A leucine on a loop, with a proline and a tyrosine close by, is the landmark of this site on translation initiation factor IF-1 from Mycoplasma pneumoniae. Facing it is a helical minibinder of 69 residues. All structures and outcomes here are computed predictions, not measurements, and real binding may differ.

Target sequence: MQPKFNNQAKQDKLVLTGKILEIIHGDKFRVLLENNVEVDAHLAGKMRMRRLRILPGDLVEVEFSPYDLKLGRIIGRK

Starting binder: QEEIIKLFKEIRRALKDVVARAKDYKEFKKGTERVRNEVSKKSKSEGVQYMIELIMAEMGTLFKAKQAQ

Predicted starting complex, target first:
């Protein structure tokens, strides 16, 4: 019996810095990255628990998993 | 899925080498464009193209940090 699936996802994350362009709705935002690439990202649960306000122009850290590059997560504000 | 992860790691490694070797922005831009072109010849997938753009954004941040030292 093979009990473990847990090792593959933890080492390959991308953490990028970007600037908030606009609030799309709720806790989803459009973020401009270094190469003028625009991505959508949502607040990670930890950020929501901290009750931070995210505004256009704010610098944020956005995390991506290579297993799901369409779903960015805002994990920090600068 | 494992093939995509392998490609992700290969592209990221190639671009990190460009960052390490580039002496200025011109060399950085030329080296990263070469990698982009090589990948585009192998795959026309929109997913792969999006992946490249995310990795290149990461490399831009790394290059700026290197140049600030």
């Amino acid at each position: 019996m093979q009990p473990k699936f847990n090792n593959q996802a933890k080492q390959d994350k991308l953490v990028l810095t970007g600037k908030i362009l606009e609030i799309i709705h709720g806790d989803k935002f459009r973020v401009l990255l270094e190469n003028n690439v625009e991505v959508d990202a949502h607040l990670a649960g930890k950020m929501r628990m901290r009750r931070l306000r995210i505004l256009p122009g704010d610098l944020v850290e956005v995390e991506f998993s290579p297993y799901d590059l369409k779903l960015g997560r805002i994990i920090g504000r600068k | 899925q494992e093939e995509i992860i392998k490609l992700f790691k290969e592209i990221r490694r190639a671009l990190k080498d460009v960052v390490a070797r580039a002496k200025d922005y011109k060399e950085f831009k030329k080296g990263t464009e070469r990698v982009r072109n090589e990948v585009s010849k192998k795959s026309k997938s929109e997913g792969v193209q999006y992946m490249i753009e995310l990795i290149m954004a990461e490399m831009g941040t790394l290059f700026k940090a290197k140049q600030a030292q």

That leucine is the target's L69, and binder residues Y50, M51 and L54 gather around it from helix 3. The same helix crosses the target's strands at L14, L16, L33 and V37, while helix 1 meets the target's D12, P66 and Y67. Each variant mutates the binder, starting from the best design so far.

## Variant 1: M56S

Q: Binder M56, on helix 3, only grazes target N35. What does M56S do?

A: Predicted binding is essentially unchanged, and the starting design stays. Serine also just brushes N35, suggesting that the long methionine adds little.

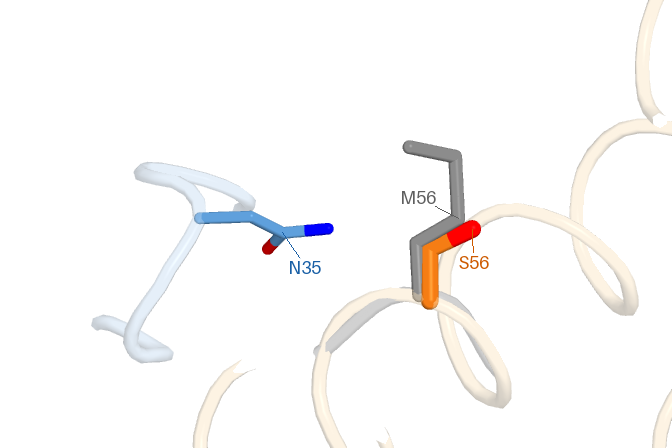
M56S beside target N35, with the old side chain gray, the new one orange and the target blue. The close-ups each come from a single predicted structure, whose polar contacts are dashed; a bond that most other predictions lack is treated as absent in the text.

## Variant 2: I5A and E53A

Q: Binder I5, on helix 1, rests on target P66 and Y67, and binder E53, on helix 3, on target V37. What follows from I5A with E53A?

A: The pair is predicted to bind far more weakly, and no reliable bound arrangement emerges. Both mutations remove contact surface, a likely cause, but their shares cannot be separated here.

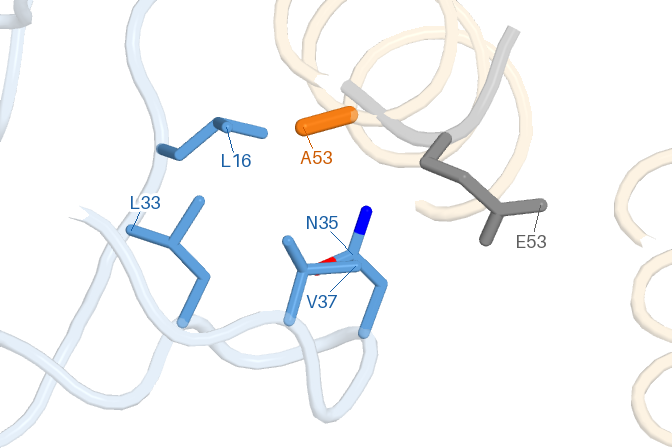
E53A with target L16, L33, N35 and V37.

## Variant 3: L54W

Q: Binder L54 nestles among target L14, L16, F64 and L69. How does L54W fare?

A: Predicted binding is greatly reduced, and the binder's placement becomes uncertain. Tryptophan is hydrophobic, but probably too bulky for this hollow.

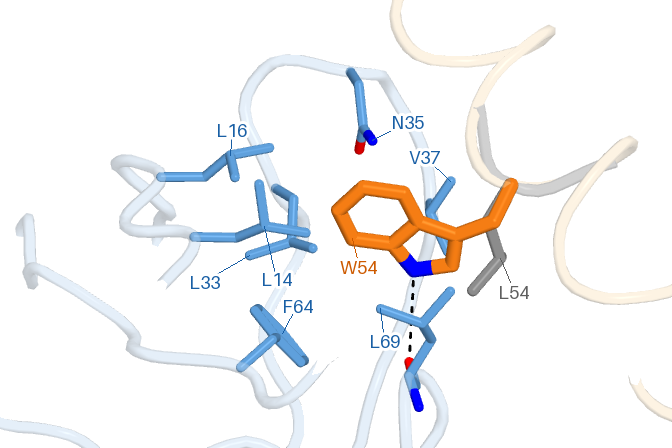
L54W near target L14, L16, F64 and L69, with the old binder laid onto the new pose.

## Variant 4: I5A and I52L

Q: Binder I5 touches target P66 and Y67, while I52 on helix 3 has no lasting target contact. What about I5A with I52L?

A: The combination is computed to be unfavorable, with no dependable model of the complex. I5A is again a suspect, though I52L could also disturb the binder's fold.

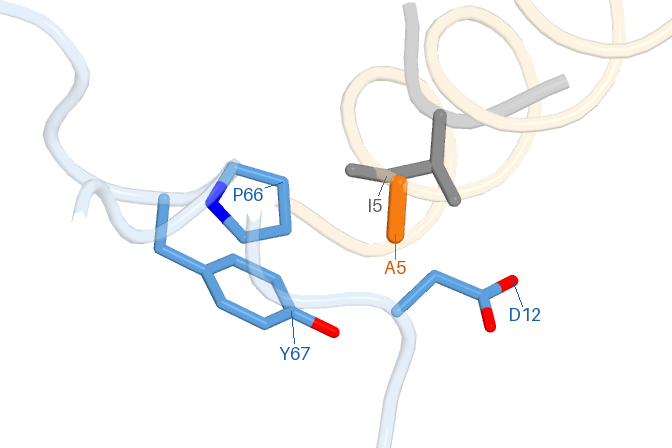
I5A with target D12, P66 and Y67.

## Variant 5: I5V

Q: I5V trims one carbon from the binder side chain lying against target P66 and Y67. Does it matter?

A: Predicted binding stays about level, so isoleucine remains. Valine still reaches P66 and Y67, and its branched, nonpolar shape seems sufficient.

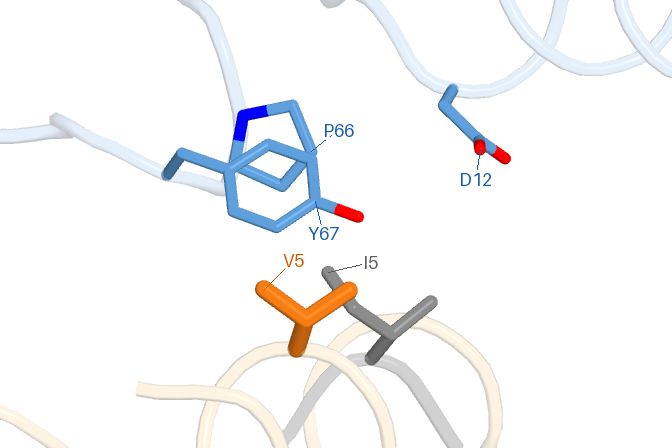
I5V with target D12, P66 and Y67.

## Variant 6: Y50H

Q: Binder Y50 leans on target V39 and L69 and hydrogen-bonds to the L69 backbone. What does Y50H bring?

A: Predicted binding is improved, and Y50H is carried forward. Histidine keeps the hydrogen bond and the L69 packing, and trades V39 for target K70. The smaller polar ring may fit this loop more comfortably.

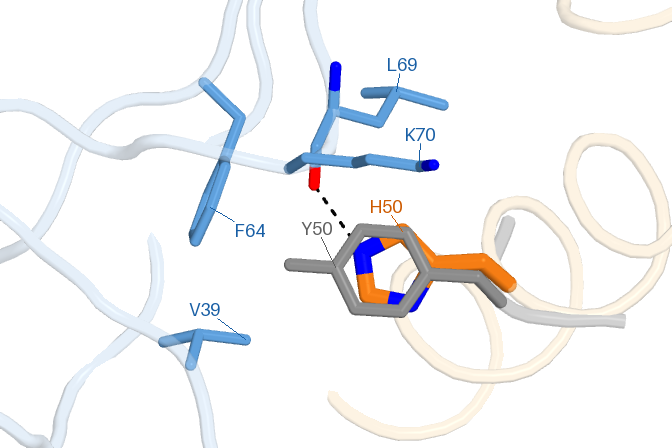
Y50H with target V39, F64, L69 and K70.

## Variant 7: R12H

Q: In the best design so far, R12 on helix 1 hydrogen-bonds to the backbone of target Q11 and K13. What happens with R12H?

A: The variant is predicted to bind more weakly. Histidine settles against target L14 without those bonds, and the salt bridge from binder K9 to target D12 disappears. Histidine probably lacks the reach of arginine.

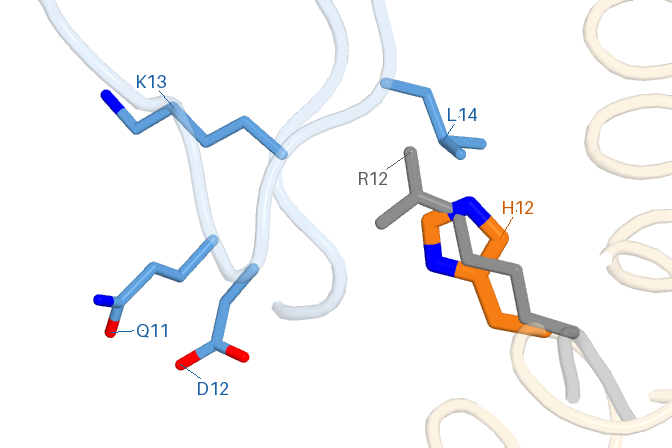
R12H with target Q11, D12, K13 and L14.

## Variant 8: I5A

Q: Binder I5 still sits on target P66 and Y67. What does I5A do alone?

A: Predicted binding is reduced. Alanine keeps Y67 but loses P66, which valine retained, so a methyl group seems too short. This may partly explain the earlier pairs containing I5A.

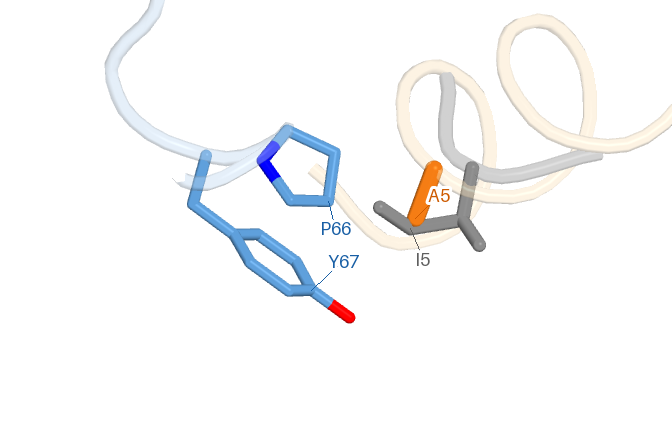
I5A with target P66 and Y67.

## Variant 9: M51I and L54W

Q: Binder M51 contacts target L69, and binder L54 meets target L14, L16, F64 and L69. How does M51I combine with L54W?

A: The result is far inferior by the score, with no trustworthy placement on the target. L54W behaved similarly alone, so crowding probably persists. The effect of M51I itself is unknown.

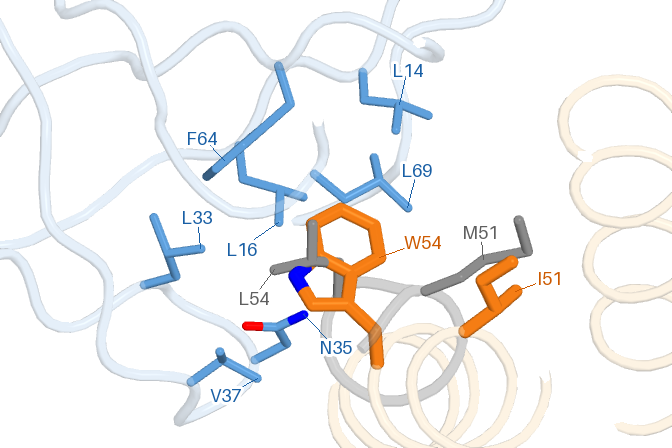
L54W and M51I near target L14, L16, F64 and L69.

## Variant 10: T61V

Q: Binder T61, on helix 3, hydrogen-bonds to target E34. What comes of T61V?

A: The mutation is computed to be unfavorable, and valine hardly reaches E34. It has threonine's shape without the hydroxyl, which points to the lost hydrogen bond as the cause.

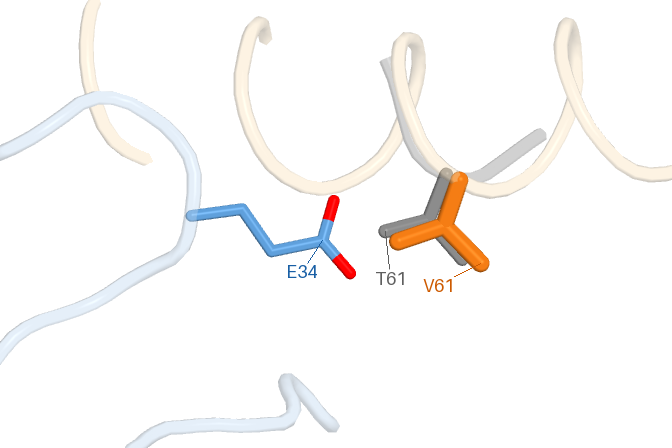
T61V beside target E34.

## Variant 11: M56Y

Q: Binder M56 skims target N35. How does a ring do here, in M56Y?

A: Predicted binding is probably reduced. Tyrosine also only skims N35, while binder E53 gains a hydrogen bond to it. These contacts do not explain a decline.

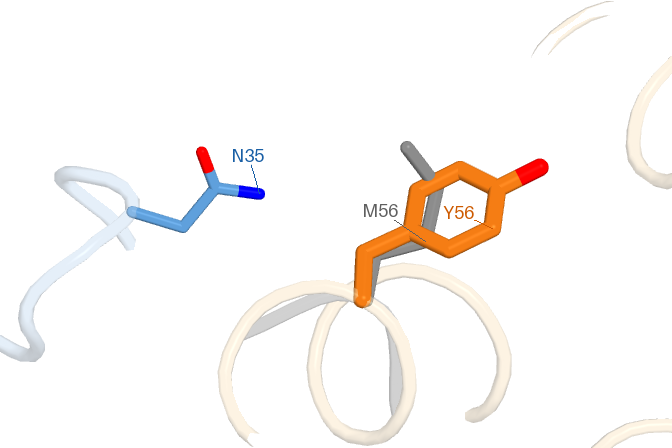
M56Y beside target N35.

## Variant 12: R12T

Q: Binder R12 hydrogen-bonds to the target backbone at Q11 and K13. What is the effect of R12T?

A: Predicted binding is sharply reduced, and the binder cannot be placed with confidence. As with histidine, the likely loss is arginine's long reach to the backbone.

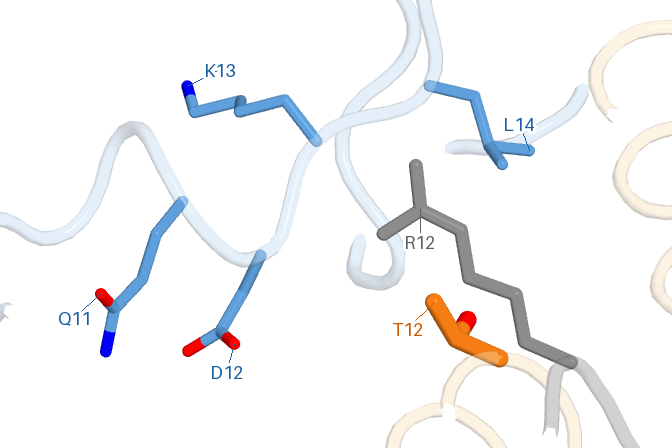
R12T with target Q11, D12, K13 and L14.

## Variant 13: K9F

Q: Binder K9, on helix 1, forms a salt bridge with target D12. What does K9F do?

A: The variant is predicted to bind slightly more tightly and becomes the best design so far. Phenylalanine lies against D12, and binder F8 shifts its contact from D12 to target L69. Exposed salt bridges are often worth little, so packing may make up the loss.

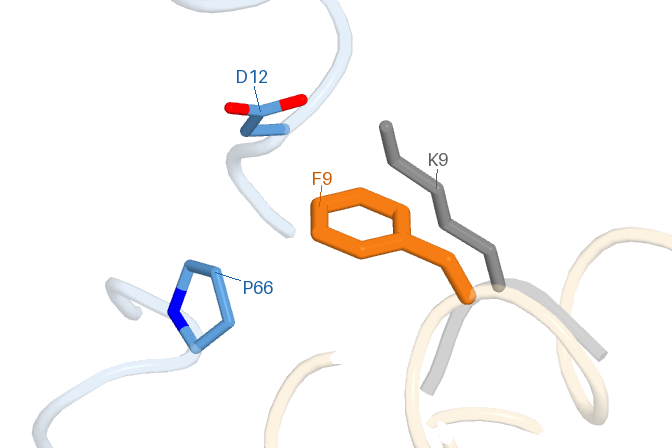
K9F with target D12 and P66.

## Variant 14: K23G and A57I

Q: Binder K23, in a loop, has no regular target contact, while A57 on helix 3 touches target L16 and N35. What about K23G with A57I?

A: Predicted binding is greatly improved, and both mutations are kept. Isoleucine spans target L16, L33, E34 and V37, while glycine gains no steady contact. E34 loses its hydrogen bond to binder T61 but gains a salt bridge to binder K64. Filling this largely nonpolar patch is a plausible reason, though neither mutation is tested alone.

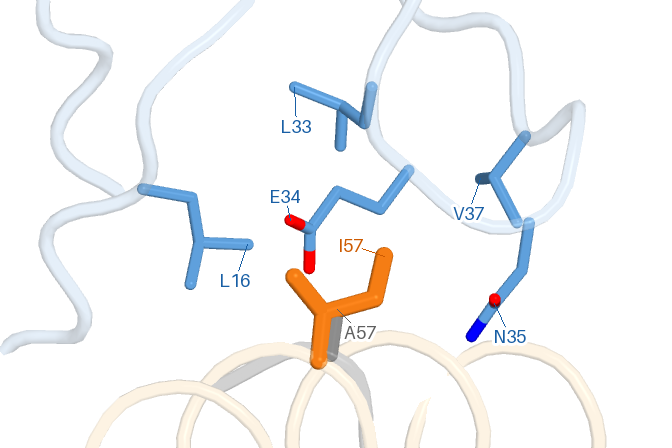
A57I with target L16, L33, E34, N35 and V37.

## Variant 15: E58R

Q: Binder E58, on helix 3, lies against target L14. What if E58R reverses its charge?

A: This variant is inferior by the score. Arginine touches target L14 and L16, but binder F8, F9 and R12 lose contact with target L14, P66 and K13, respectively. The longer side chain may displace helix 1.

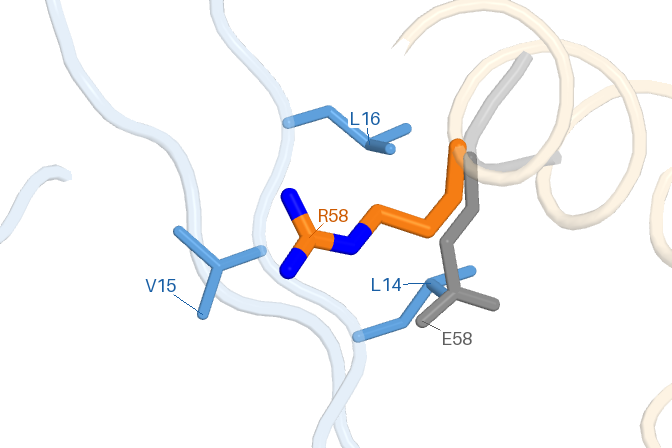
E58R with target L14, V15 and L16.

## Variant 16: K64R

Q: Binder K64, late in helix 3, makes a salt bridge with target E34. How does K64R compare?

A: Predicted binding is about the same, and lysine stays. Arginine preserves the bridge, so either positive side chain appears to serve.

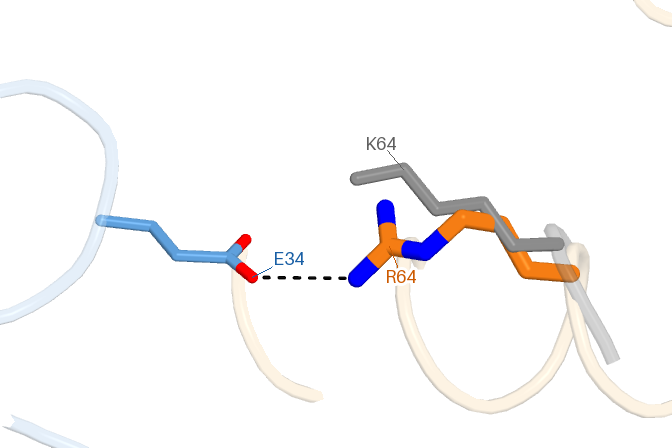
K64R beside target E34.

## Variant 17: G47S and M59A

Q: Neither G47 nor M59, both on binder helix 3, consistently touches the target. What do G47S and M59A do together?

A: The pair is computed to be favorable and is carried forward. Neither new residue has a steady target contact, so the contacts offer no explanation. Replacing a flexible glycine might steady the helix, but either mutation could be responsible.

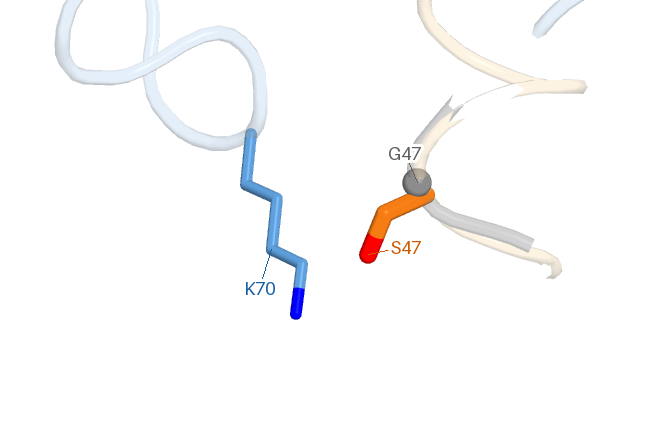
G47S with target K70.

## Variant 18: I55F

Q: Binder I55, on helix 3, makes glancing contact with target L14. What results from I55F?

A: The variant is predicted to bind much more weakly. Phenylalanine presses on L14, but binder F8 loses L14, binder F9 loses target P66, and binder K64 loses its bridge to target E34. The ring probably crowds its neighbors out of position.

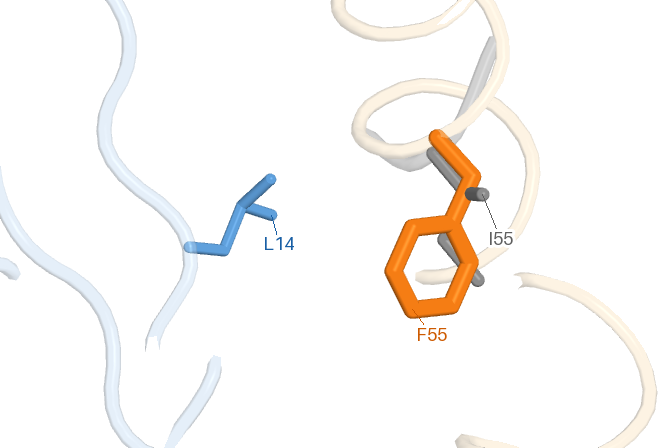
I55F beside target L14.

## What the target wants

The best design overall is variant 17, which carries K9F, K23G, G47S, Y50H, A57I and M59A. It is predicted to bind far more tightly than the start, with a confidently modelled interface.

Final binder: QEEIIKLFFEIRRALKDVVARAGDYKEFKKGTERVRNEVSKKSKSESVQHMIELIMIEAGTLFKAKQAQ

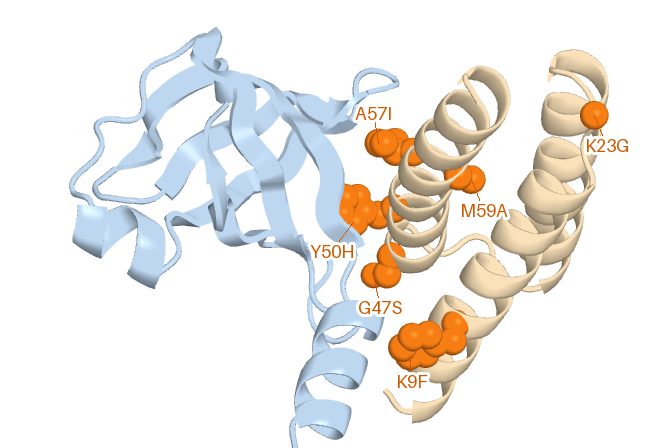
The final complex, with the target pale blue, the binder pale orange and the side chains that differ from the start as orange spheres.

The predictions favor a hydrophobic center with carefully sized side chains. On binder helix 3, that means leucine at 54 against target L16, F64 and L69, with M51 alongside, and probably isoleucine at 57 over target L16, L33 and V37. On helix 1, it means isoleucine or valine at 5 for target P66 and Y67, with F8 covering target L14, P66 and L69, and a slight preference for phenylalanine at 9.

Around this center, they favor polar binder residues that reach the target's backbone: arginine at 12 for Q11 and K13, and histidine at 50 for L69. Target E34 pairs with lysine or arginine at 64, and threonine is preferred to valine at 61, although its hydrogen bond is absent from the final model.

The predictions argue against alanine at 5, histidine or threonine at 12, tryptophan at 54, phenylalanine at 55, arginine at 58 and probably tyrosine at 56. Extra bulk appears to help only where it finds room without costing the surrounding interface too much.